# Substitutions in an antibody Fv against SH3 domain-binding glutamic acid-rich-like protein

The target is SH3 domain-binding glutamic acid-rich-like protein from Neognathae: MVIRVFVASSSGSVAIKKRQQDVVRFLEANRIEFEEVDITMSEEKRQWMYKNIPEDRQPAQGNPLPPQIFSDDRYCGDYDGFFESKESNTVFSFLGLKPSLASKES

The starting Fv, with heavy (HC) and light (LC) chains each numbered sequentially: VH: QITLKESGPTLVKPTQTLTLTCTFSGFSLSTGGIGVSWIRQPPGKALEWLASIYPRIPNIYNPSLKSRLTVTKDTSKNQVVLTMTNMDPVDTATYYCARAGGRGMDYWGQGTLVTVSS VL: DIQMTQSPSSLSTSVGDRVTITCRASQDISNDLAWYQQKPGKAPKLLIYDATSLQSGVASRFSGSGSGTDFTFTISSLQPEDVATYFCQQLYSLSLTFGQGTKLEIK

The predicted pose of the binder on its target:
Amino acid sequence: MVIRVFVASSSGSVAIKKRQQDVVRFLEANRIEFEEVDITMSEEKRQWMYKNIPEDRQPAQGNPLPPQIFSDDRYCGDYDGFFESKESNTVFSFLGLKPSLASKES
Amino acid sequence: QITLKESGPTLVKPTQTLTLTCTFSGFSLSTGGIGVSWIRQPPGKALEWLASIYPRIPNIYNPSLKSRLTVTKDTSKNQVVLTMTNMDPVDTATYYCARAGGRGMDYWGQGTLVTVSS
Amino acid sequence: DIQMTQSPSSLSTSVGDRVTITCRASQDISNDLAWYQQKPGKAPKLLIYDATSLQSGVASRFSGSGSGTDFTFTISSLQPEDVATYFCQQLYSLSLTFGQGTKLEIK
Repeated sequence: MVIRVFVASSSGSVAIKKRQQDVVRFLEANRIEFEEVDITMSEEKRQWMYKNIPEDRQPAQGNPLPPQIFSDDRYCGDYDGFFESKESNTVFSFLGLKPSLASKES
Repeated sequence: QITLKESGPTLVKPTQTLTLTCTFSGFSLSTGGIGVSWIRQPPGKALEWLASIYPRIPNIYNPSLKSRLTVTKDTSKNQVVLTMTNMDPVDTATYYCARAGGRGMDYWGQGTLVTVSS
Repeated sequence: DIQMTQSPSSLSTSVGDRVTITCRASQDISNDLAWYQQKPGKAPKLLIYDATSLQSGVASRFSGSGSGTDFTFTISSLQPEDVATYFCQQLYSLSLTFGQGTKLEIK
């Protein structure tokens, strides 16, 4: 099982950059293996991301914004979902991983 | 096939700076959750972790040695460099680099013995 | 600083015997513990991760148990090739620490 974080490396948005950084640094600090999938220079990767977010979780307008988190091909959620899972101490469940007995990093 | 190899001087004089290079293949420091650790072992003694480097967080150093240690990386060359200042005869040990992750160190270099002697 | 204390420091036993080595953490480390085997003149080899999980390619006679502060490493039936020093390591903190090691010999 591989965690994939879709990111835009050249986003002009400070908020998107911070959100992406928050996700990848959290995963790294907990030594959770993951891939970054950079959609900036790949229409193919961007379209895969759009297509593989469930229809009922798509934004009402426009395209989904990074970061977007998948476990293999299963959609875990966006930054708001990730943040909420951190606040409720359910990140491992959000990612579909075996729960740790104790949190290592925040 | 994952491999790591330590290289550098085998003899260092007291007060000098030790520089060791870990060259690895079969994995990349760009993969999330995968890093490189440096560990040493004095002859006949226990393993001592020195430092770890991961691509997306600050380097982690053994607190008792932090002022003497620096780790840097060159991701394009698949290399990690350990620098340890003010060497002393008690620092005589075999120095290892290892691939690190949430499970521990699953691949190790063969190690290099560094002797600190006048 | 999380201190890891192994017991015993050395052990001498016979081929076929059950071997038990313990590791105690100075604080609760959940299941974030690994066991390594180091044969003379060689680098350590990871045997067990997450306290109980067997690393790929490791013989089934090796096992681990415990969580929290008290951990046990077991060889169900000692073989001649198991002569080595065994180390535990905590991975609960990013500041890693090893136990002092247990030297295993055959009578």

All structures and all gains, losses and neutral effects are computed, not measured.

## HC R56Y

The predicted effect of HC R56Y on binding is strongly negative. In the parent, this CDR-H2 arginine lies against target V24 and F34 and forms salt bridges with target E28 and E36. The candidate cannot be placed reliably on the target, suggesting that this parent depends on those charge pairs.

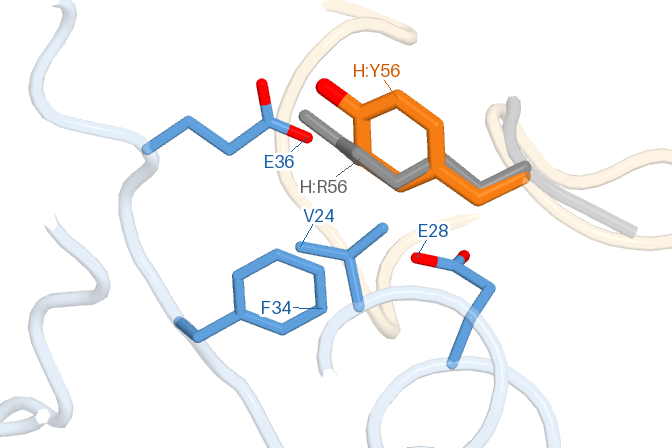
HC R56Y is overlaid on the parent's pose, with the old side chain gray, the new one orange, and target V24, E28, F34 and E36 blue. These views use one predicted model apiece and draw its polar contacts as dashes; the discussion ignores those that don't recur across predictions.

## HC R56Y + HC D106H

With HC R56Y + HC D106H, predicted binding goes down sharply. HC D106 in CDR-H3 has no stable target contact, and replacing it does not offset the loss of the arginine. The binding mode is again uncertain.

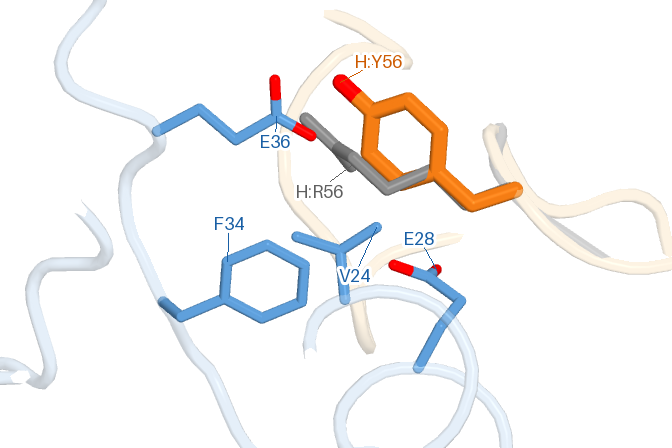
HC R56Y is overlaid on the parent's pose beside target V24, E28, F34 and E36.

## HC T31N + HC G32W

For HC T31N + HC G32W, modelled binding deteriorates greatly. In CDR-H1, HC T31 grazes target E33 and F34, while HC G32 makes a backbone-to-backbone hydrogen bond with target F34. No dependable complex emerges. Tryptophan may obstruct this close approach, although neither substitution is tested alone.

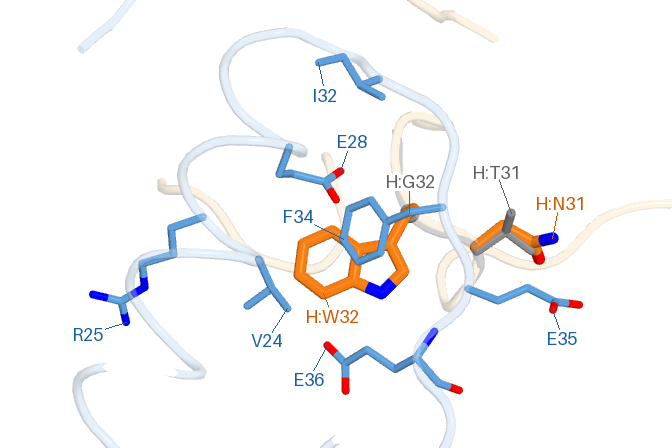
HC T31N + HC G32W is superposed on the parent's pose near target E28, I32, F34 and E35.

## HC P55K + HC G102R

The predicted effect of HC P55K + HC G102R is strongly positive. HC P55 only brushes target E28, whereas the lysine forms a salt bridge with target E36. In CDR-H3, HC G102 scarcely reaches target R31. The arginine pairs backbones with that residue, rests against target R31 and F92, and hydrogen-bonds to target S100.

LC S53 and the LC Y92 backbone gain hydrogen bonds to target K98 and K104, respectively. HC G33 and HC Y54 lose contacts with target E28, as does HC R56 with target V24. Both long side chains reach previously little-used surface, so either may drive the gain. This candidate becomes the parent.

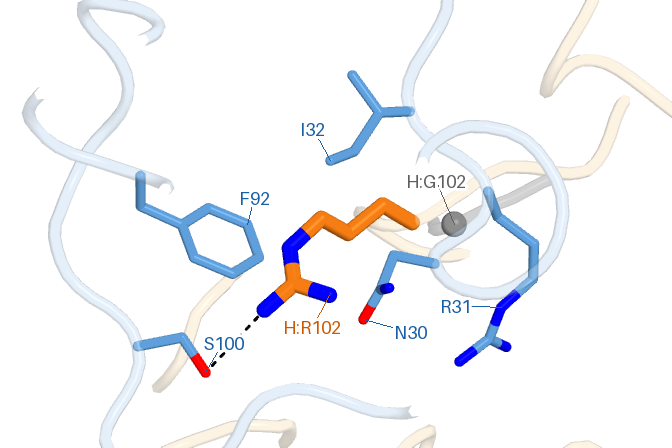
HC G102R is shown with target N30, R31, I32, F92 and S100.

## HC R102H

With HC R102H, predicted binding goes down. Histidine keeps the backbone bond and packing with target R31 but loses target F92 and S100, probably because it is too short. The hydrogen bond from LC S30 to the target L101 backbone also disappears.

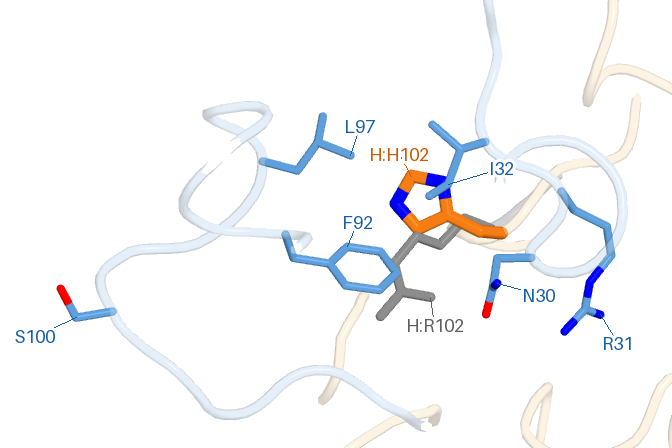
HC R102H is shown among target R31, F92, L97 and S100.

## HC R102D

For HC R102D, computed binding deteriorates severely, and no reliable pose is found. Aspartate might seem a natural partner for target R31, but it probably lacks the reach to replace arginine's contacts with target F92 and S100.

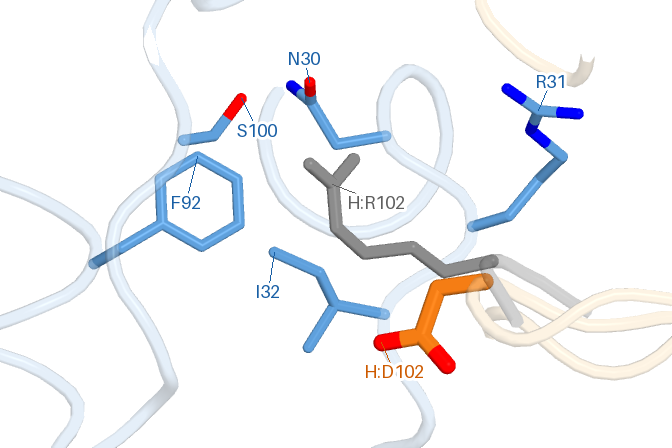
HC R102D is overlaid on the parent's pose near target R31, F92 and S100.

## HC K55Y

The predicted effect of HC K55Y is negative. Tyrosine trades the salt bridge to target E36 for a hydrogen bond, lies against target F34 and E36, and bonds to target E28 through its backbone. Some neighbouring contacts return, but HC R56 loses its packing and salt bridge with target E28, and HC R102 loses its backbone pairing with target R31. The added packing apparently does not cover these losses.

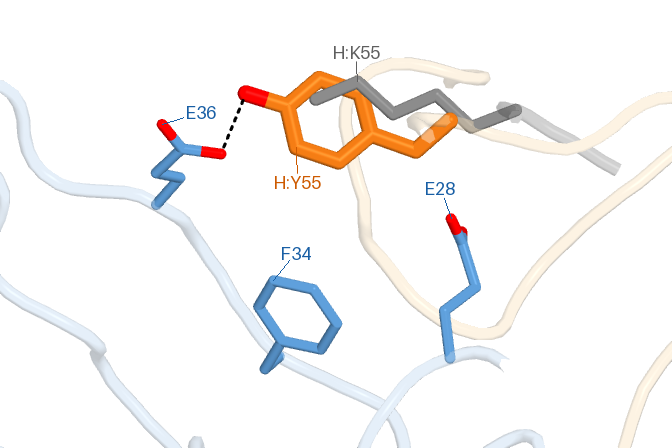
HC K55Y is shown with target E28, F34 and E36.

## HC G33R + HC R102Y

With HC G33R + HC R102Y, expected binding falls steeply, leaving no well-defined complex. HC G33 skims target residues R31 to F34, where arginine may not fit, and tyrosine may not reproduce the contacts of HC R102. The two effects cannot be separated.

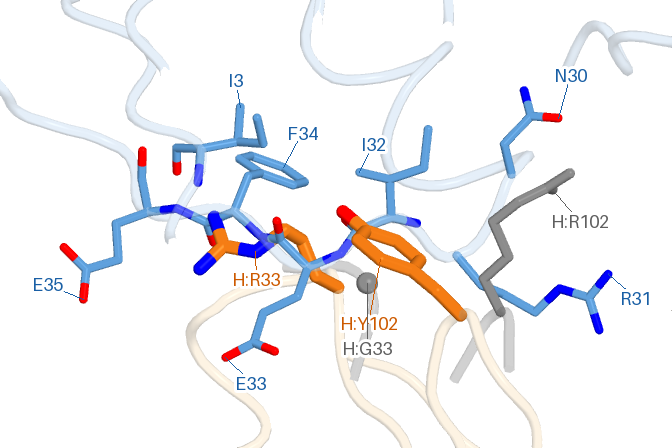
HC G33R + HC R102Y is superposed on the parent's pose near target N30, R31, I32, E33 and F34.

## LC S53V + LC S93W

For LC S53V + LC S93W, predicted binding deteriorates greatly, and the pose is uncertain. Valine lacks the hydroxyl with which LC S53 in CDR-L2 bonds to target K98. In CDR-L3, LC S93 lightly touches target R31 and K104, which tryptophan could crowd. Either change may be responsible.

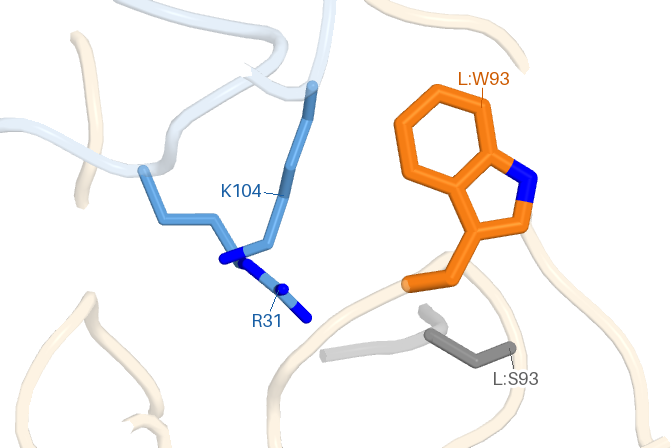
LC S93W is shown with target R31 and K104.

## HC Y54E

The modelled effect of HC Y54E is strongly negative. The parent's ring rests against target R31, and the candidate has no dependable placement. Glutamate could in principle pair with that arginine, but it removes the aromatic surface and may be repelled by nearby target E28.

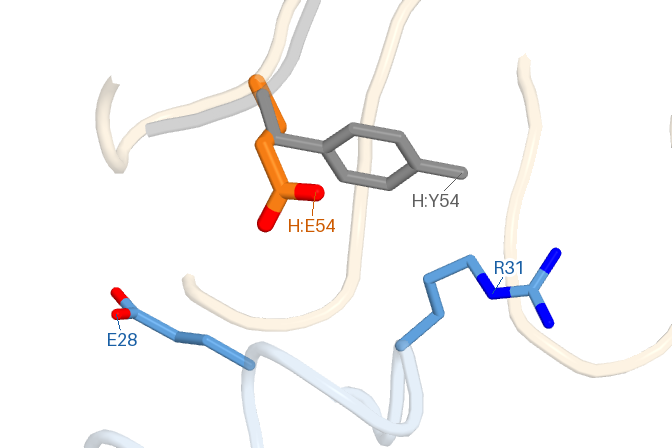
HC Y54E is overlaid on the parent's pose beside target E28 and R31.

## HC Y54R + HC R56K

With HC Y54R + HC R56K, predicted binding drops sharply, and no convincing complex forms. The first substitution replaces a ring with a like charge beside target R31. The second keeps its charge but may not bridge target E28 and E36 as arginine does. Their separate costs are unknown.

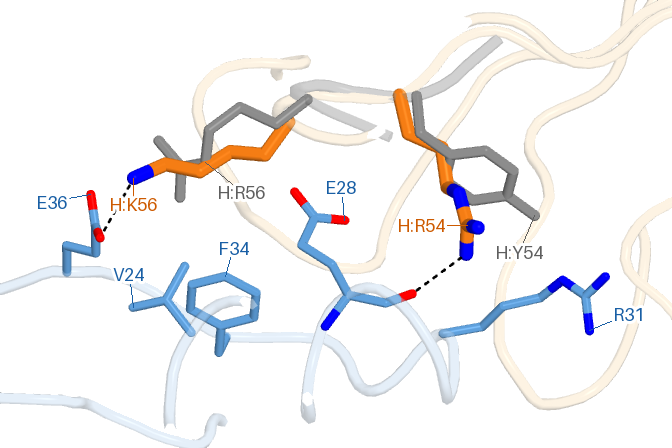
HC Y54R + HC R56K is shown with target V24, E28, R31, F34 and E36.

## HC R56Y in the current parent

For HC R56Y in this parent, predicted binding improves. Tyrosine gives up the salt bridges to target E28 and E36, but covers target V24, E28 and F34, hydrogen-bonds to target E36, and bonds to target E28 through its backbone. The HC G33 and HC K55 backbones also gain bonds to target E28, and HC Y54 settles against it. HC K55 loses its salt bridge, HC R102 its backbone pairing with target R31, and LC S30 its bond to target L101.

The same substitution is strongly unfavorable in the starting Fv. Plausibly, the charge of HC K55 or the anchoring by HC R102 now makes the original arginine dispensable. This candidate becomes the parent.

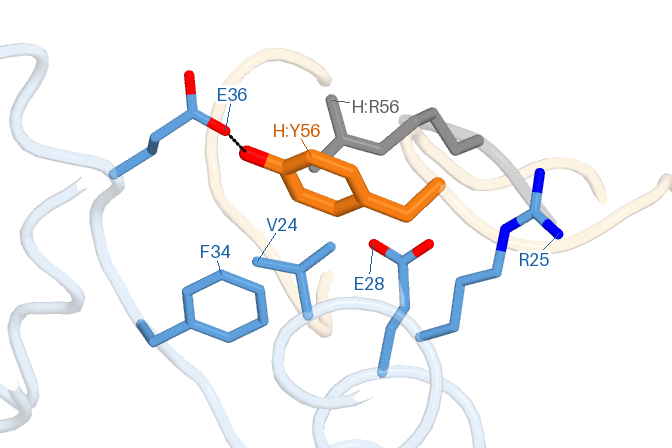
HC R56Y is shown with target V24, R25, E28, F34 and E36.

## HC Y54W + HC R102N

The computed effect of HC Y54W + HC R102N is negative. Tryptophan preserves the contacts with target E28 and R31. Asparagine still touches target R31 and removes a like charge beside it, but loses target F92, S100 and the N30 backbone. These losses suggest HC R102N as the cause, though it is not isolated.

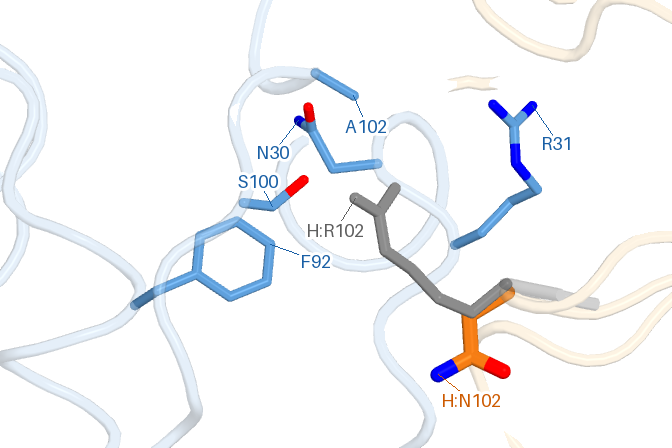
HC R102N is shown with target N30, R31, F92, S100 and A102.

## HC A100I + LC S95R

With HC A100I + LC S95R, predicted binding goes up. HC A100 has no persistent contact, whereas the larger isoleucine reaches target R31. That residue also gains a hydrogen bond from the HC G101 backbone and packing from LC L91. LC position 95 makes no stable contact before or after. Tighter enclosure of target R31 is a likely explanation, but an indirect contribution from LC S95R remains possible. Both substitutions are carried forward.

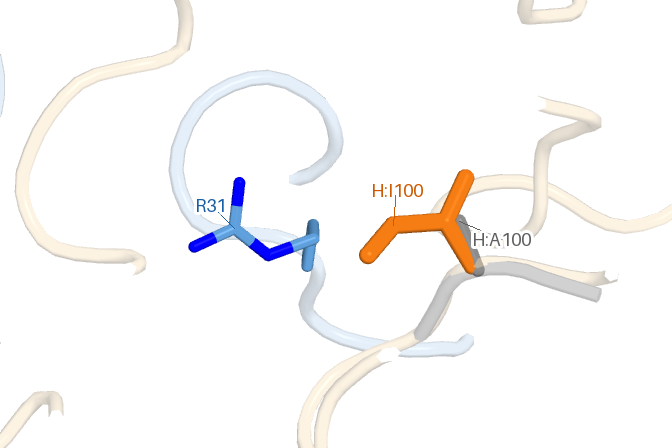
HC A100I is shown beside target R31.

## LC N31S

For LC N31S, predicted binding holds steady. The CDR-L1 asparagine leans on target L101, while serine only grazes it, so this contact appears to contribute little. The parent is retained.

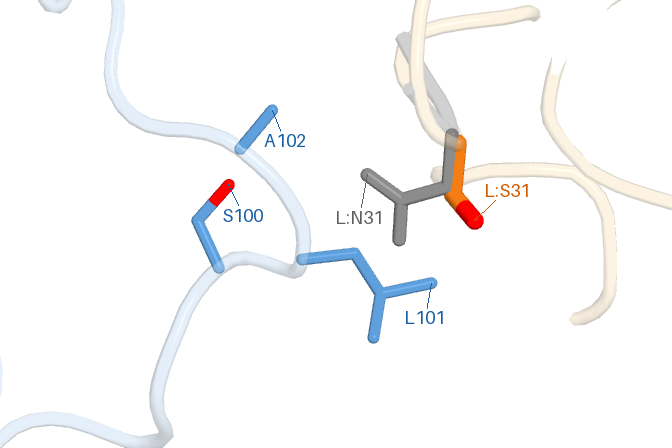
LC N31S is shown with target S100, L101 and A102.

## HC Y56F

The predicted effect of HC Y56F is about neutral. Phenylalanine loses the hydrogen bond to target E36 but keeps the packing with target V24, E28, F34 and E36, and its backbone bonds to target R25 as well as E28. Elsewhere, HC R102 approaches the like-charged target K104, and LC S30 loses its bond to the target A102 backbone. The ring seems to matter more than the hydroxyl. The parent keeps tyrosine.

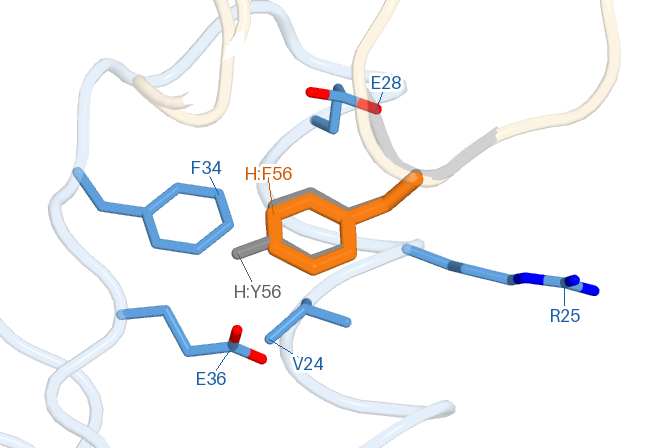
HC Y56F is shown with target V24, R25, E28, F34 and E36.

## HC R102W + LC N31I

With HC R102W + LC N31I, modelled binding goes down. Isoleucine maintains the contact with target L101. Tryptophan retains target R31 but loses target N30, F92 and S100, and the bonds from HC G101 to target R31 and from LC S30 to target A102 disappear. The HC substitution is the likelier cause, though it is not tested alone.

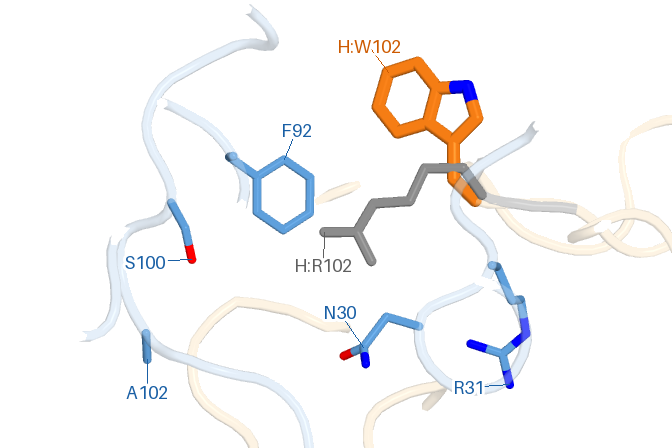
HC R102W is shown with target N30, R31, F92, S100 and A102.

## HC I100P

For HC I100P, predicted binding deteriorates. Proline hardly reaches target R31, and hydrogen bonds are lost from HC G101 to target R31, HC R102 to target N30, and HC T31 to target E35. Its constrained backbone may reshape CDR-H3.

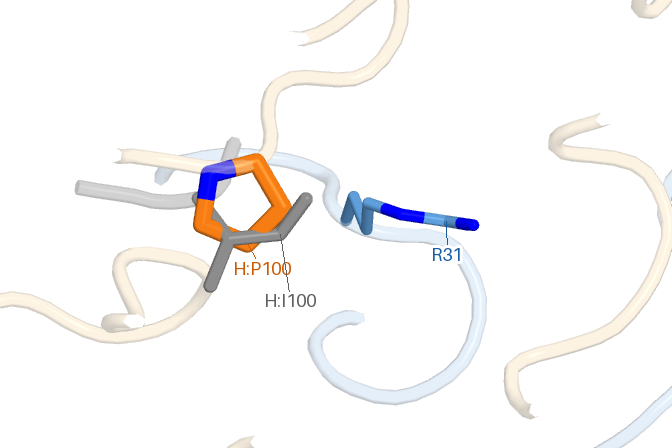
HC I100P is shown beside target R31.

## HC P55K + HC R56Y + HC A100I + HC G102R + LC S95R

The best design carries these five substitutions and has a confidently modelled interface, with predicted binding far better than that of the starting Fv.

Its sequence: VH: QITLKESGPTLVKPTQTLTLTCTFSGFSLSTGGIGVSWIRQPPGKALEWLASIYKYIPNIYNPSLKSRLTVTKDTSKNQVVLTMTNMDPVDTATYYCARIGRRGMDYWGQGTLVTVSS VL: DIQMTQSPSSLSTSVGDRVTITCRASQDISNDLAWYQQKPGKAPKLLIYDATSLQSGVASRFSGSGSGTDFTFTISSLQPEDVATYFCQQLYSLRLTFGQGTKLEIK

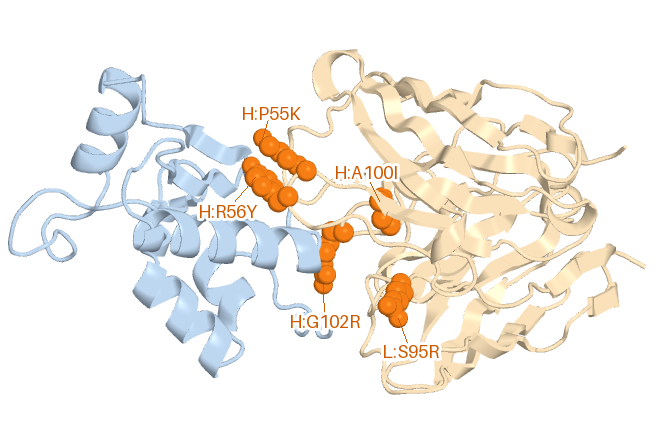
The whole complex shows the target in pale blue and the Fv in pale orange, with side chains that differ from the start as orange spheres.

The predictions favor a binder that surrounds target R31, using an aromatic ring at HC 54, isoleucine at HC 100, and backbone hydrogen bonds from HC G101 and LC L91. At HC 102 they favor arginine, which extends to target F92 and S100. No candidate that replaces it does as well.

Near target E28 and E36, they favor backbone hydrogen bonds to E28 and a positive charge in CDR-H2, here lysine at HC 55. Tyrosine or phenylalanine at HC 56 suits target V24 and F34, but the ring's benefit appears only with HC K55 and HC R102 already present. LC 31 tolerates a smaller side chain.

The predictions disfavor acidic residues at HC 54 or HC 102 and proline at HC 100. Less certainly, since the evidence comes from paired substitutions, they also disfavor bulky replacements for HC G32, HC G33 and LC S93.